# Editing a nanobody against CorA

A tryptophan, with the largest side chain of any amino acid, marks one helix of the site on the magnesium and cobalt transport protein CorA from Myroides marinus. Around it, helices and loops offer a mix of aromatic, polar and charged groups. The binder was a 121-residue nanobody with three binding loops, CDR1 to CDR3.

Target sequence, possibly a single domain: MAQNEKDRLYWLIEQYLSNKVDAWKFCNEFFTLYNINLDLNKLSVFELSVFDKLDDIVSRYTNVKEDLIKYPNAYYDDKTLKQIVLETKLILEKENSK

Starting nanobody: QVQLVESGGGLVQAGGSLRLSCAASGFTFSIASVHWYRQAPGKEREWVAAINSIRGTTHYADSVKGRFTISRDNAKNTVYLQMNSLKPEDTAVYYCNVRVFSPYSDNSYYWGQGTQVTVSS

Every structure and every effect on binding described here was computed, not measured. Residues are numbered sequentially along each chain, not by an antibody scheme. Each trial edited the parent, the best nanobody up to that point.

## Trial 1: Ile31 to Leu, Phe101 to Ala

With Ile31 to Leu in CDR1 and Phe101 to Ala in CDR3, predicted affinity sank far below the parent's. Ile31 had only grazed target Phe31, whereas Phe101 had rested against target Cys27, Asn28, Phe31 and Val58. The variant could not be placed reliably. Alanine's methyl group cannot cover a ring's worth of surface, so that edit was the likelier cause, though it was not tested alone.

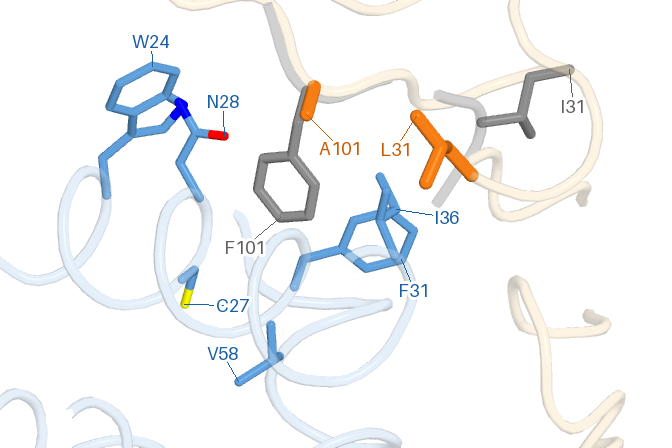
Phe101 to Ala and Ile31 to Leu laid onto the parent's pose, with old side chains gray, new ones orange, and target residues including Cys27, Phe31 and Val58 blue. Only one of the repeated predictions is pictured each time, with dashes for its possible hydrogen bonds; the discussion ignores those that don't recur across predictions.

## Trial 2: Ser30 to Phe, Asn52 to Tyr

Ser30 to Phe in CDR1 and Asn52 to Tyr in CDR2 seemed to leave predicted affinity lower. Ser30 had touched target Phe31, while Asn52 had hydrogen-bonded to target Asp56 and lain against target Ser59. No trustworthy pose emerged. Two large rings may have crowded places that suited small polar groups.

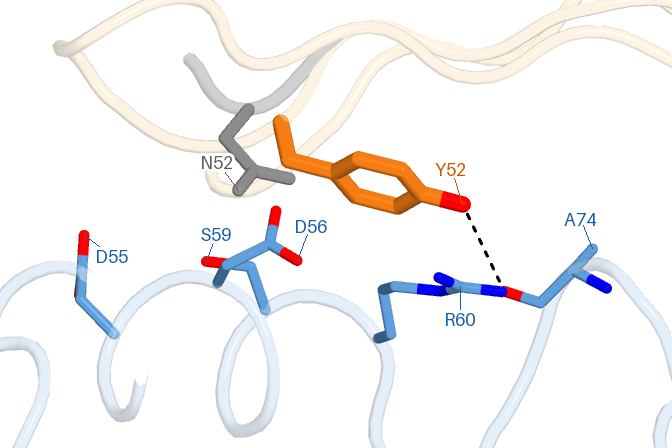
Asn52 to Tyr near target Asp55, Asp56, Ser59 and Arg60.

## Trial 3: His59 to Arg, Asn107 to Val

Once His59 to Arg in CDR2 and Asn107 to Val in CDR3 were made, the parent was by far the better predicted binder. His59 had hydrogen-bonded to target Asp56 and Arg60. Asn107 had leaned on target Trp24 and hydrogen-bonded to target Asn63. The variant's position was uncertain, but arginine might have been repelled by target Arg60, and valine's side chain cannot form hydrogen bonds.

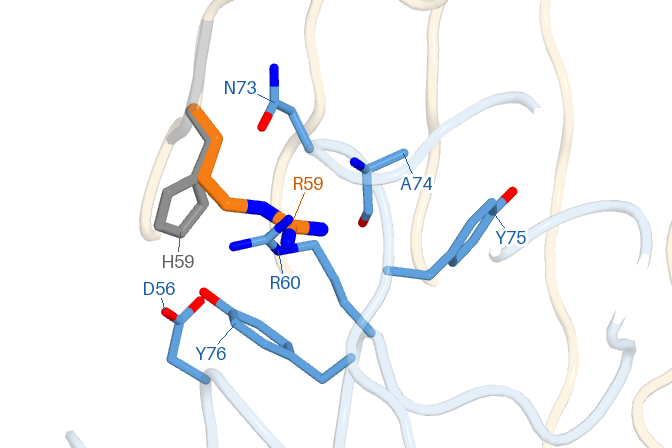
His59 to Arg laid onto the parent's pose, near target Asp56, Arg60 and Tyr75.

## Trial 4: Arg99 to Lys

Owing to Arg99 to Lys in CDR3, the modelled complex strengthened. Arginine had hydrogen-bonded to the backbone of target Tyr61, and lysine reached the backbones of both target Val58 and Tyr61. Its compact ammonium group probably fitted among the carbonyl oxygens better than arginine's broad, flat tip. Although binder Ile54 lost contact with target Phe31, this variant became the parent.

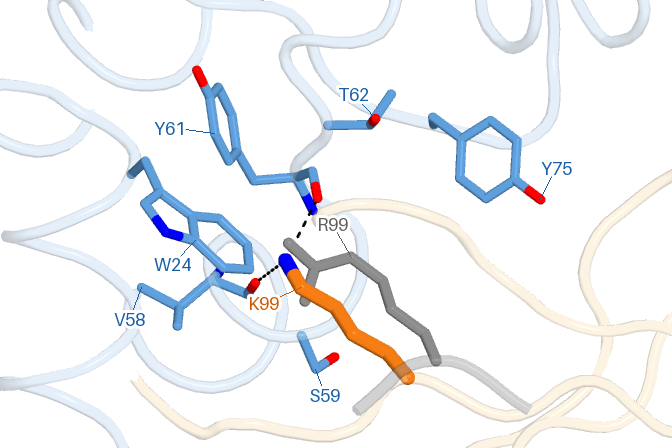
Arg99 to Lys near target Val58, Ser59 and Tyr61.

## Trial 5: Ala32 to Tyr, Tyr104 to Asp, Asn107 to Asp, Tyr109 to Ile

Ala32 to Tyr in CDR1, together with Tyr104 to Asp, Asn107 to Asp and Tyr109 to Ile in CDR3, appeared to improve predicted binding. Tyr32 settled against target Phe31, which alanine had hardly reached. Asp107 hydrogen-bonded to target Trp24, whose ring NH suits a carboxylate, where asparagine had merely touched it. Ile109 gave up tyrosine's hydrogen bond to the backbone of target Ser59, but kept contact with target Tyr75 and added Thr62 and Asp67. Position 104 made no lasting contact either way.

Elsewhere, binder Ile31 gained packing on target Phe31, and binder His35 and Ser53 gained hydrogen bonds to target Ser59 and Asn35, respectively. No single edit could be credited, and all four were carried forward.

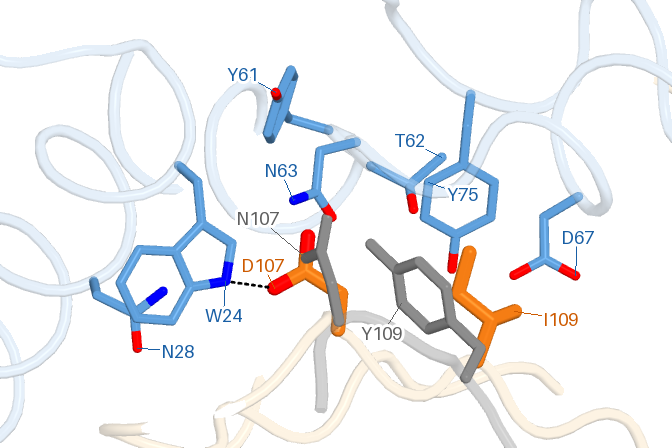
Tyr109 to Ile and Asn107 to Asp near target Trp24, Thr62, Asp67 and Tyr75.

## Trial 6: His35 to Gln, Asp104 to Tyr

The binder bearing His35 to Gln in CDR1 and Asp104 to Tyr in CDR3 was predicted to engage the target more tightly than the parent did. Gln35 stayed against target Arg60 and traded histidine's hydrogen bond to target Ser59 for one to target Tyr75. A flexible amide may have met that hydroxyl more readily. The restored Tyr104 had no persistent partner, though an indirect effect remained possible. Both edits were kept.

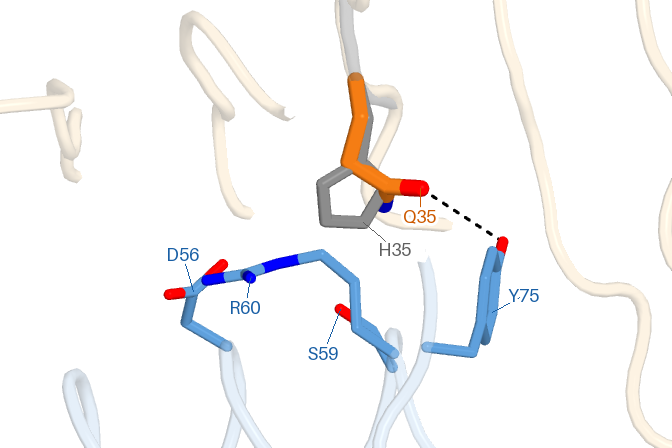
His35 to Gln near target Ser59, Arg60 and Tyr75.

## Trial 7: Gln35 to Ala, Asp107 to Gln

With Gln35 to Ala and Asp107 to Gln, predicted affinity fell well below the parent's. Ala35 reached neither target Arg60 nor Tyr75. Asp107 had hydrogen-bonded to target Trp24 and Asn28 in this parent, but the longer, neutral glutamine only brushed target Val64. Binder Lys99 also lost its packing on target Tyr75, while binder Trp111 gained some there. Losing polar anchors at two sites probably explained the drop.

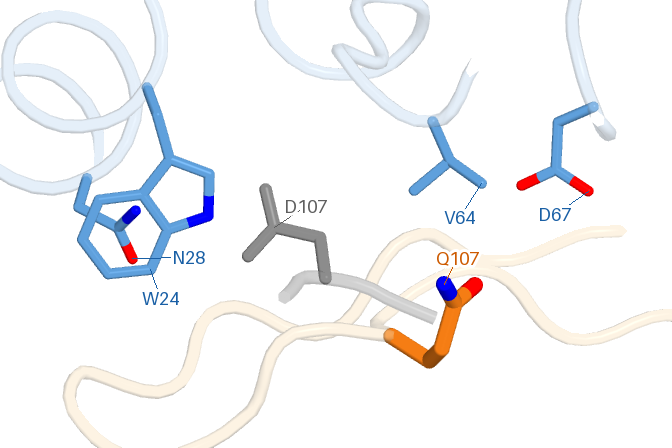
Asp107 to Gln near target Trp24, Asn28 and Val64.

## Trial 8: Asp106 to Leu

Asp106 to Leu in CDR3 seemed to leave predicted affinity about where it was. Aspartate had scarcely touched target Trp24, and leucine found no regular partner. Exchanging a charge for a hydrocarbon apparently mattered little when neither was engaged. The parent was retained.

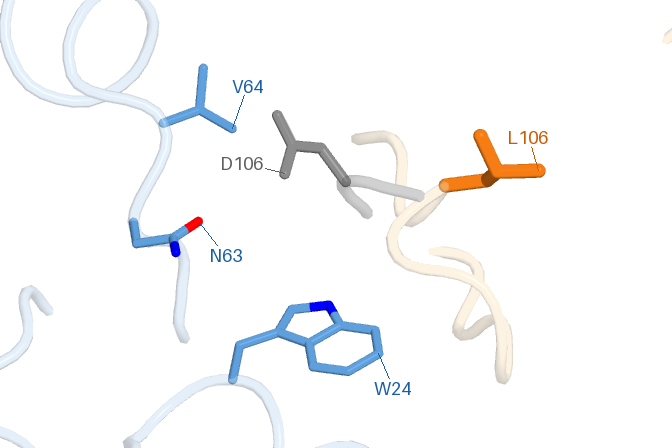
Asp106 to Leu near target Trp24, Asn63 and Val64.

## Trial 9: Arg55 to Tyr

After Arg55 to Tyr in CDR2, the parent was much the better predicted binder. Both side chains lay against target Leu40 and Leu48, but only arginine formed a salt bridge with target Asp52. Because this edit stood alone and the packing survived, the lost charge pair was the likely cause.

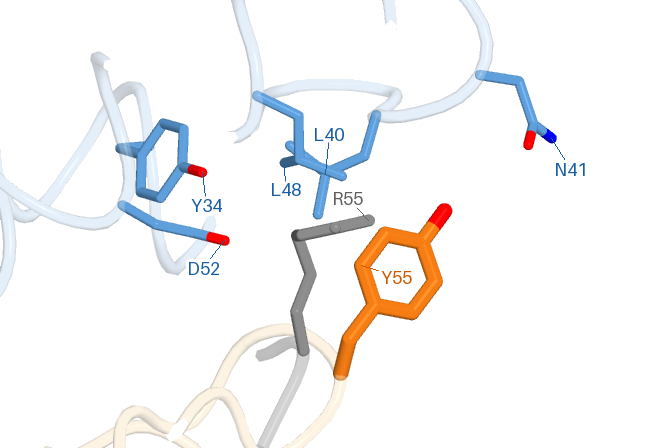
Arg55 to Tyr near target Leu40, Leu48 and Asp52.

## Trial 10: Tyr32 to Lys, Arg55 to Thr

Owing to Tyr32 to Lys and Arg55 to Thr, the modelled complex weakened greatly. The edits removed a ring that had met target Phe31 and the charge that had paired with target Asp52. No dependable pose was found. Threonine, like tyrosine before it, could not supply the salt bridge, so the cost of lysine remained unclear.

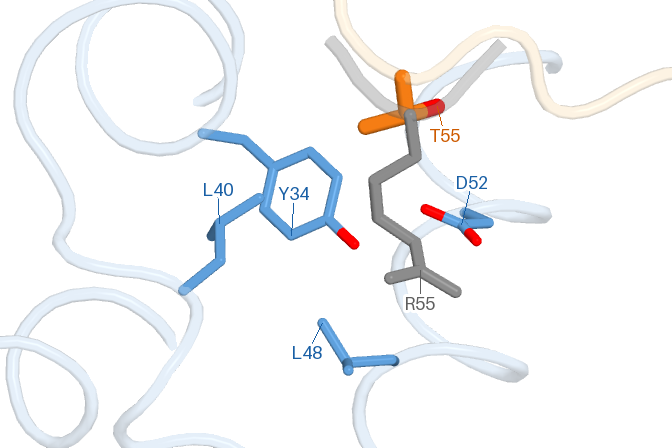
Arg55 to Thr laid onto the parent's pose, near target Leu40, Leu48 and Asp52.

## Trial 11: Ser33 to Phe, Arg55 to Gln, Phe101 to Leu, Ser102 to Ala

Ser33 to Phe in CDR1, Arg55 to Gln in CDR2, and Phe101 to Leu and Ser102 to Ala in CDR3 appeared to impair predicted binding severely. Ser33 had lightly touched target Asp55 and Ser59, and Ser102 had done the same to target Trp24 and Asn28. The variant had no credible pose. Losing both Arg55's charge and Phe101's ring could have sufficed, although a bulky Phe33 might also have clashed.

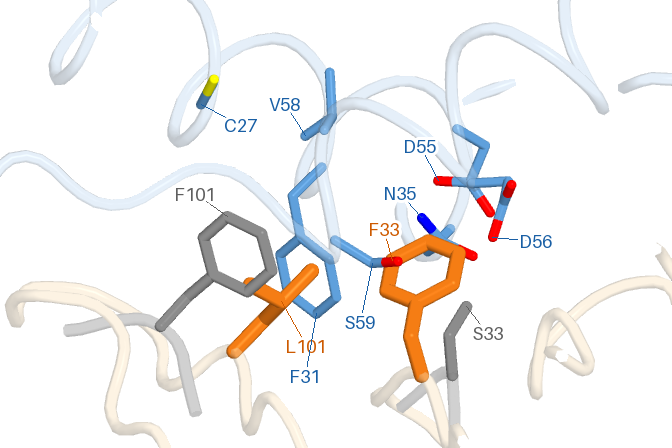
Phe101 to Leu and Ser33 to Phe laid onto the parent's pose, near target Phe31, Asp55, Val58 and Ser59.

## Trial 12: Tyr32 to Arg, Ala50 to Leu

The binder bearing Tyr32 to Arg in CDR1 and Ala50 to Leu in CDR2 was predicted to engage the target far less tightly than the parent did. Arg32 made no sustained contact, and binder Ile31 also left target Phe31. Leu50 skimmed target Asp56 and Ser59, little more than alanine had done. Binder Gln35 and Ser53 lost their hydrogen bonds, and new contacts elsewhere evidently did not compensate. Target Phe31 may have preferred an aromatic neighbour to a charged one, though Leu50 could have shared the blame.

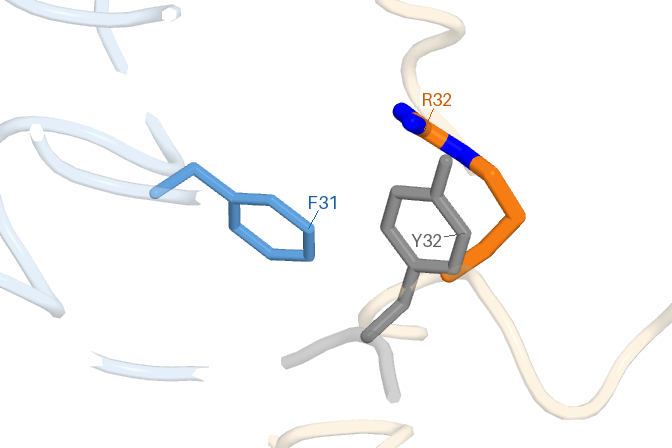
Tyr32 to Arg near target Phe31.

## Trial 13: Ser102 to Thr

With Ser102 to Thr, predicted affinity stayed roughly level with the parent's. Serine had grazed target Trp24 and Asn28, and threonine grazed only the tryptophan. There was apparently room for the extra methyl group but little for it to do, and the edit was not kept.

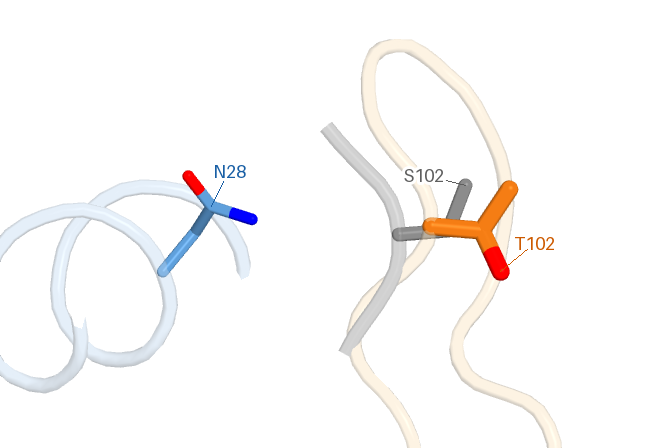
Ser102 to Thr near target Asn28.

## Trial 14: Ser53 to Gly, Asp106 to Tyr

Ser53 to Gly in CDR2 and Asp106 to Tyr in CDR3 seemed to leave predicted affinity higher. Glycine gave up serine's hydrogen bond to target Asn35, but neighbouring Ile54 now packed against that residue and hydrogen-bonded to it through its own backbone, while leaving target Leu40. Binder Arg55 gained contact with target Tyr34. Tyr106 extended aspartate's faint contact with target Trp24 to Asn63 and Val64. Glycine's flexibility may have let CDR2 settle differently, but the edits were not separated. Both were carried forward.

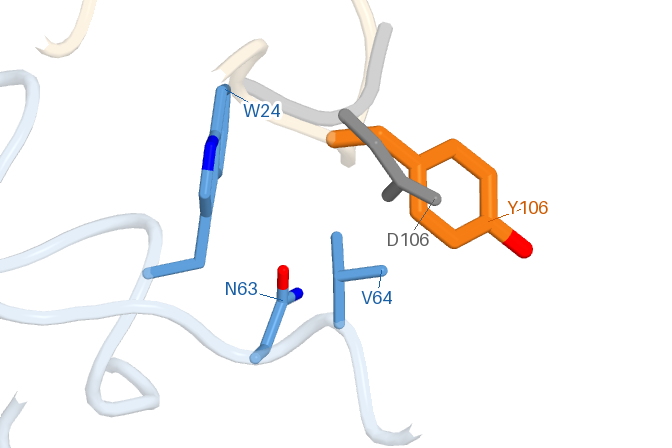
Asp106 to Tyr near target Trp24, Asn63 and Val64.

## Trial 15: His59 to Asn, Asn97 to Ser

When His59 to Asn in CDR2 and Asn97 to Ser in CDR3 were made, the parent was the better predicted binder. Asn59 hydrogen-bonded to target Asp56 but lost histidine's packing against target Lys53 and Asp56. The shorter Ser97 lost asparagine's hydrogen bond and packing with target Tyr75. Binder Gln35 lost its bond to that tyrosine too, and binder Glu44 and Ile54 each lost a hydrogen bond. The gains, including binder Trp111 touching target Tyr75, were apparently too small to offset this.

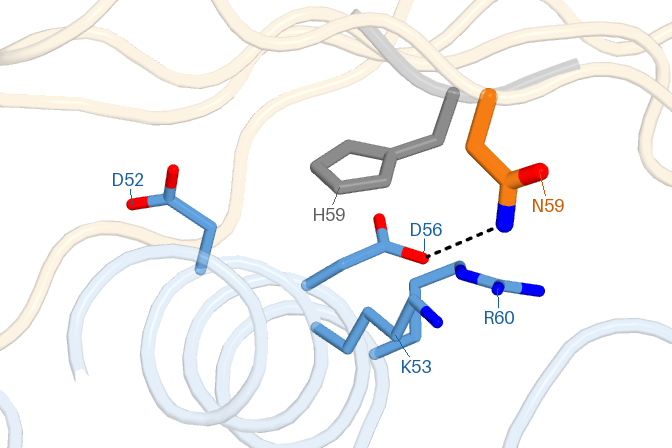
His59 to Asn near target Lys53, Asp56 and Arg60.

## Trial 16: Ile31 to Ser, Ile109 to Tyr

Owing to Ile31 to Ser and Ile109 to Tyr, the modelled complex weakened sharply. Serine hardly reached target Phe31 and Ile36, both of which isoleucine had packed against, and binder Tyr32 also left target Phe31. Tyr109 kept target Thr62 and Tyr75 and hydrogen-bonded to the backbone of target Tyr61, but lost target Asp67. Binder Ser33 and Asn52 moved against target Phe31, probably poor substitutes for larger, more hydrophobic groups. Binder Gln35 and Glu44 lost their bonds to target Tyr75 and Asn73, so the damage could have begun at either edit.

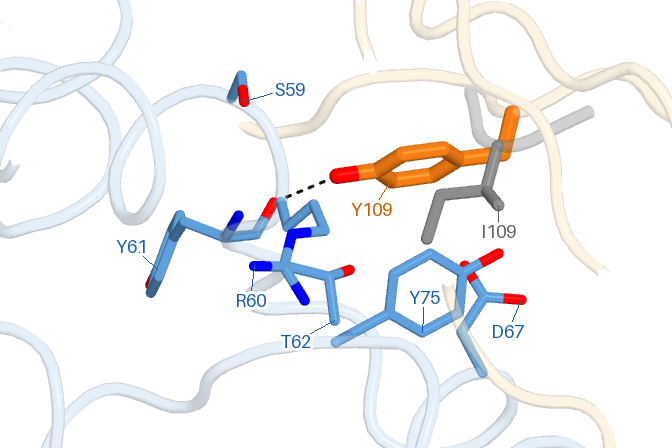
Ile109 to Tyr near target Tyr61, Thr62, Asp67 and Tyr75.

## The resulting design

The best design came from trial 14. It carried Ala32 to Tyr, His35 to Gln, Ser53 to Gly, Arg99 to Lys, Asp106 to Tyr, Asn107 to Asp and Tyr109 to Ile. Its interface was modelled with confidence, and it was predicted to bind far better than the starting nanobody.

Final sequence: QVQLVESGGGLVQAGGSLRLSCAASGFTFSIYSVQWYRQAPGKEREWVAAINGIRGTTHYADSVKGRFTISRDNAKNTVYLQMNSLKPEDTAVYYCNVKVFSPYSYDSIYWGQGTQVTVSS

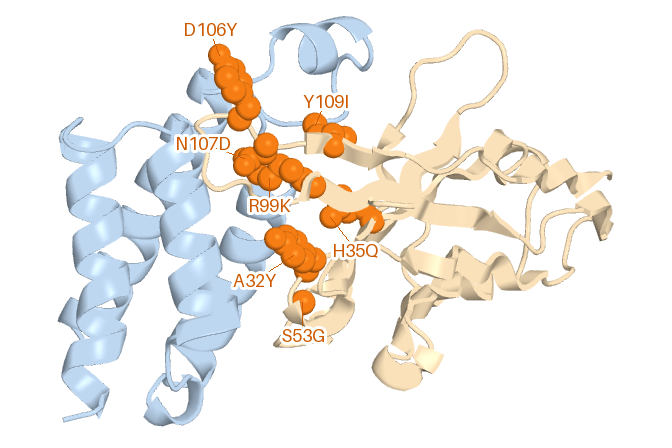
The whole final complex, with the target pale blue, the binder pale orange and side chains that differ from the start as orange spheres.

## What this target wants from a binder

The clearest preferences came from single edits. The predictions favored arginine at binder position 55, pairing with target Asp52, and lysine at 99, bonding to the backbone of target Val58 and Tyr61.

Combined edits gave less certain guidance. They favored hydrophobic and aromatic cover for target Phe31 from binder Ile31, Tyr32 and Phe101. Around target Tyr75 they favored the amides of binder Gln35 and Asn97, with Ile109 alongside. They also favored binder Asp107 at target Trp24, His59 against target Lys53 and Asp56, and Gly53 together with Tyr106. Binder positions 102 and 106 each tolerated a lone substitution, and 104 made no steady contact.

The predictions argued against neutralizing binder position 55 and, more tentatively, against shrinking 31, 35, 97 or 101, putting a positive charge at 32, or adding bulk at 33, 50 or 52.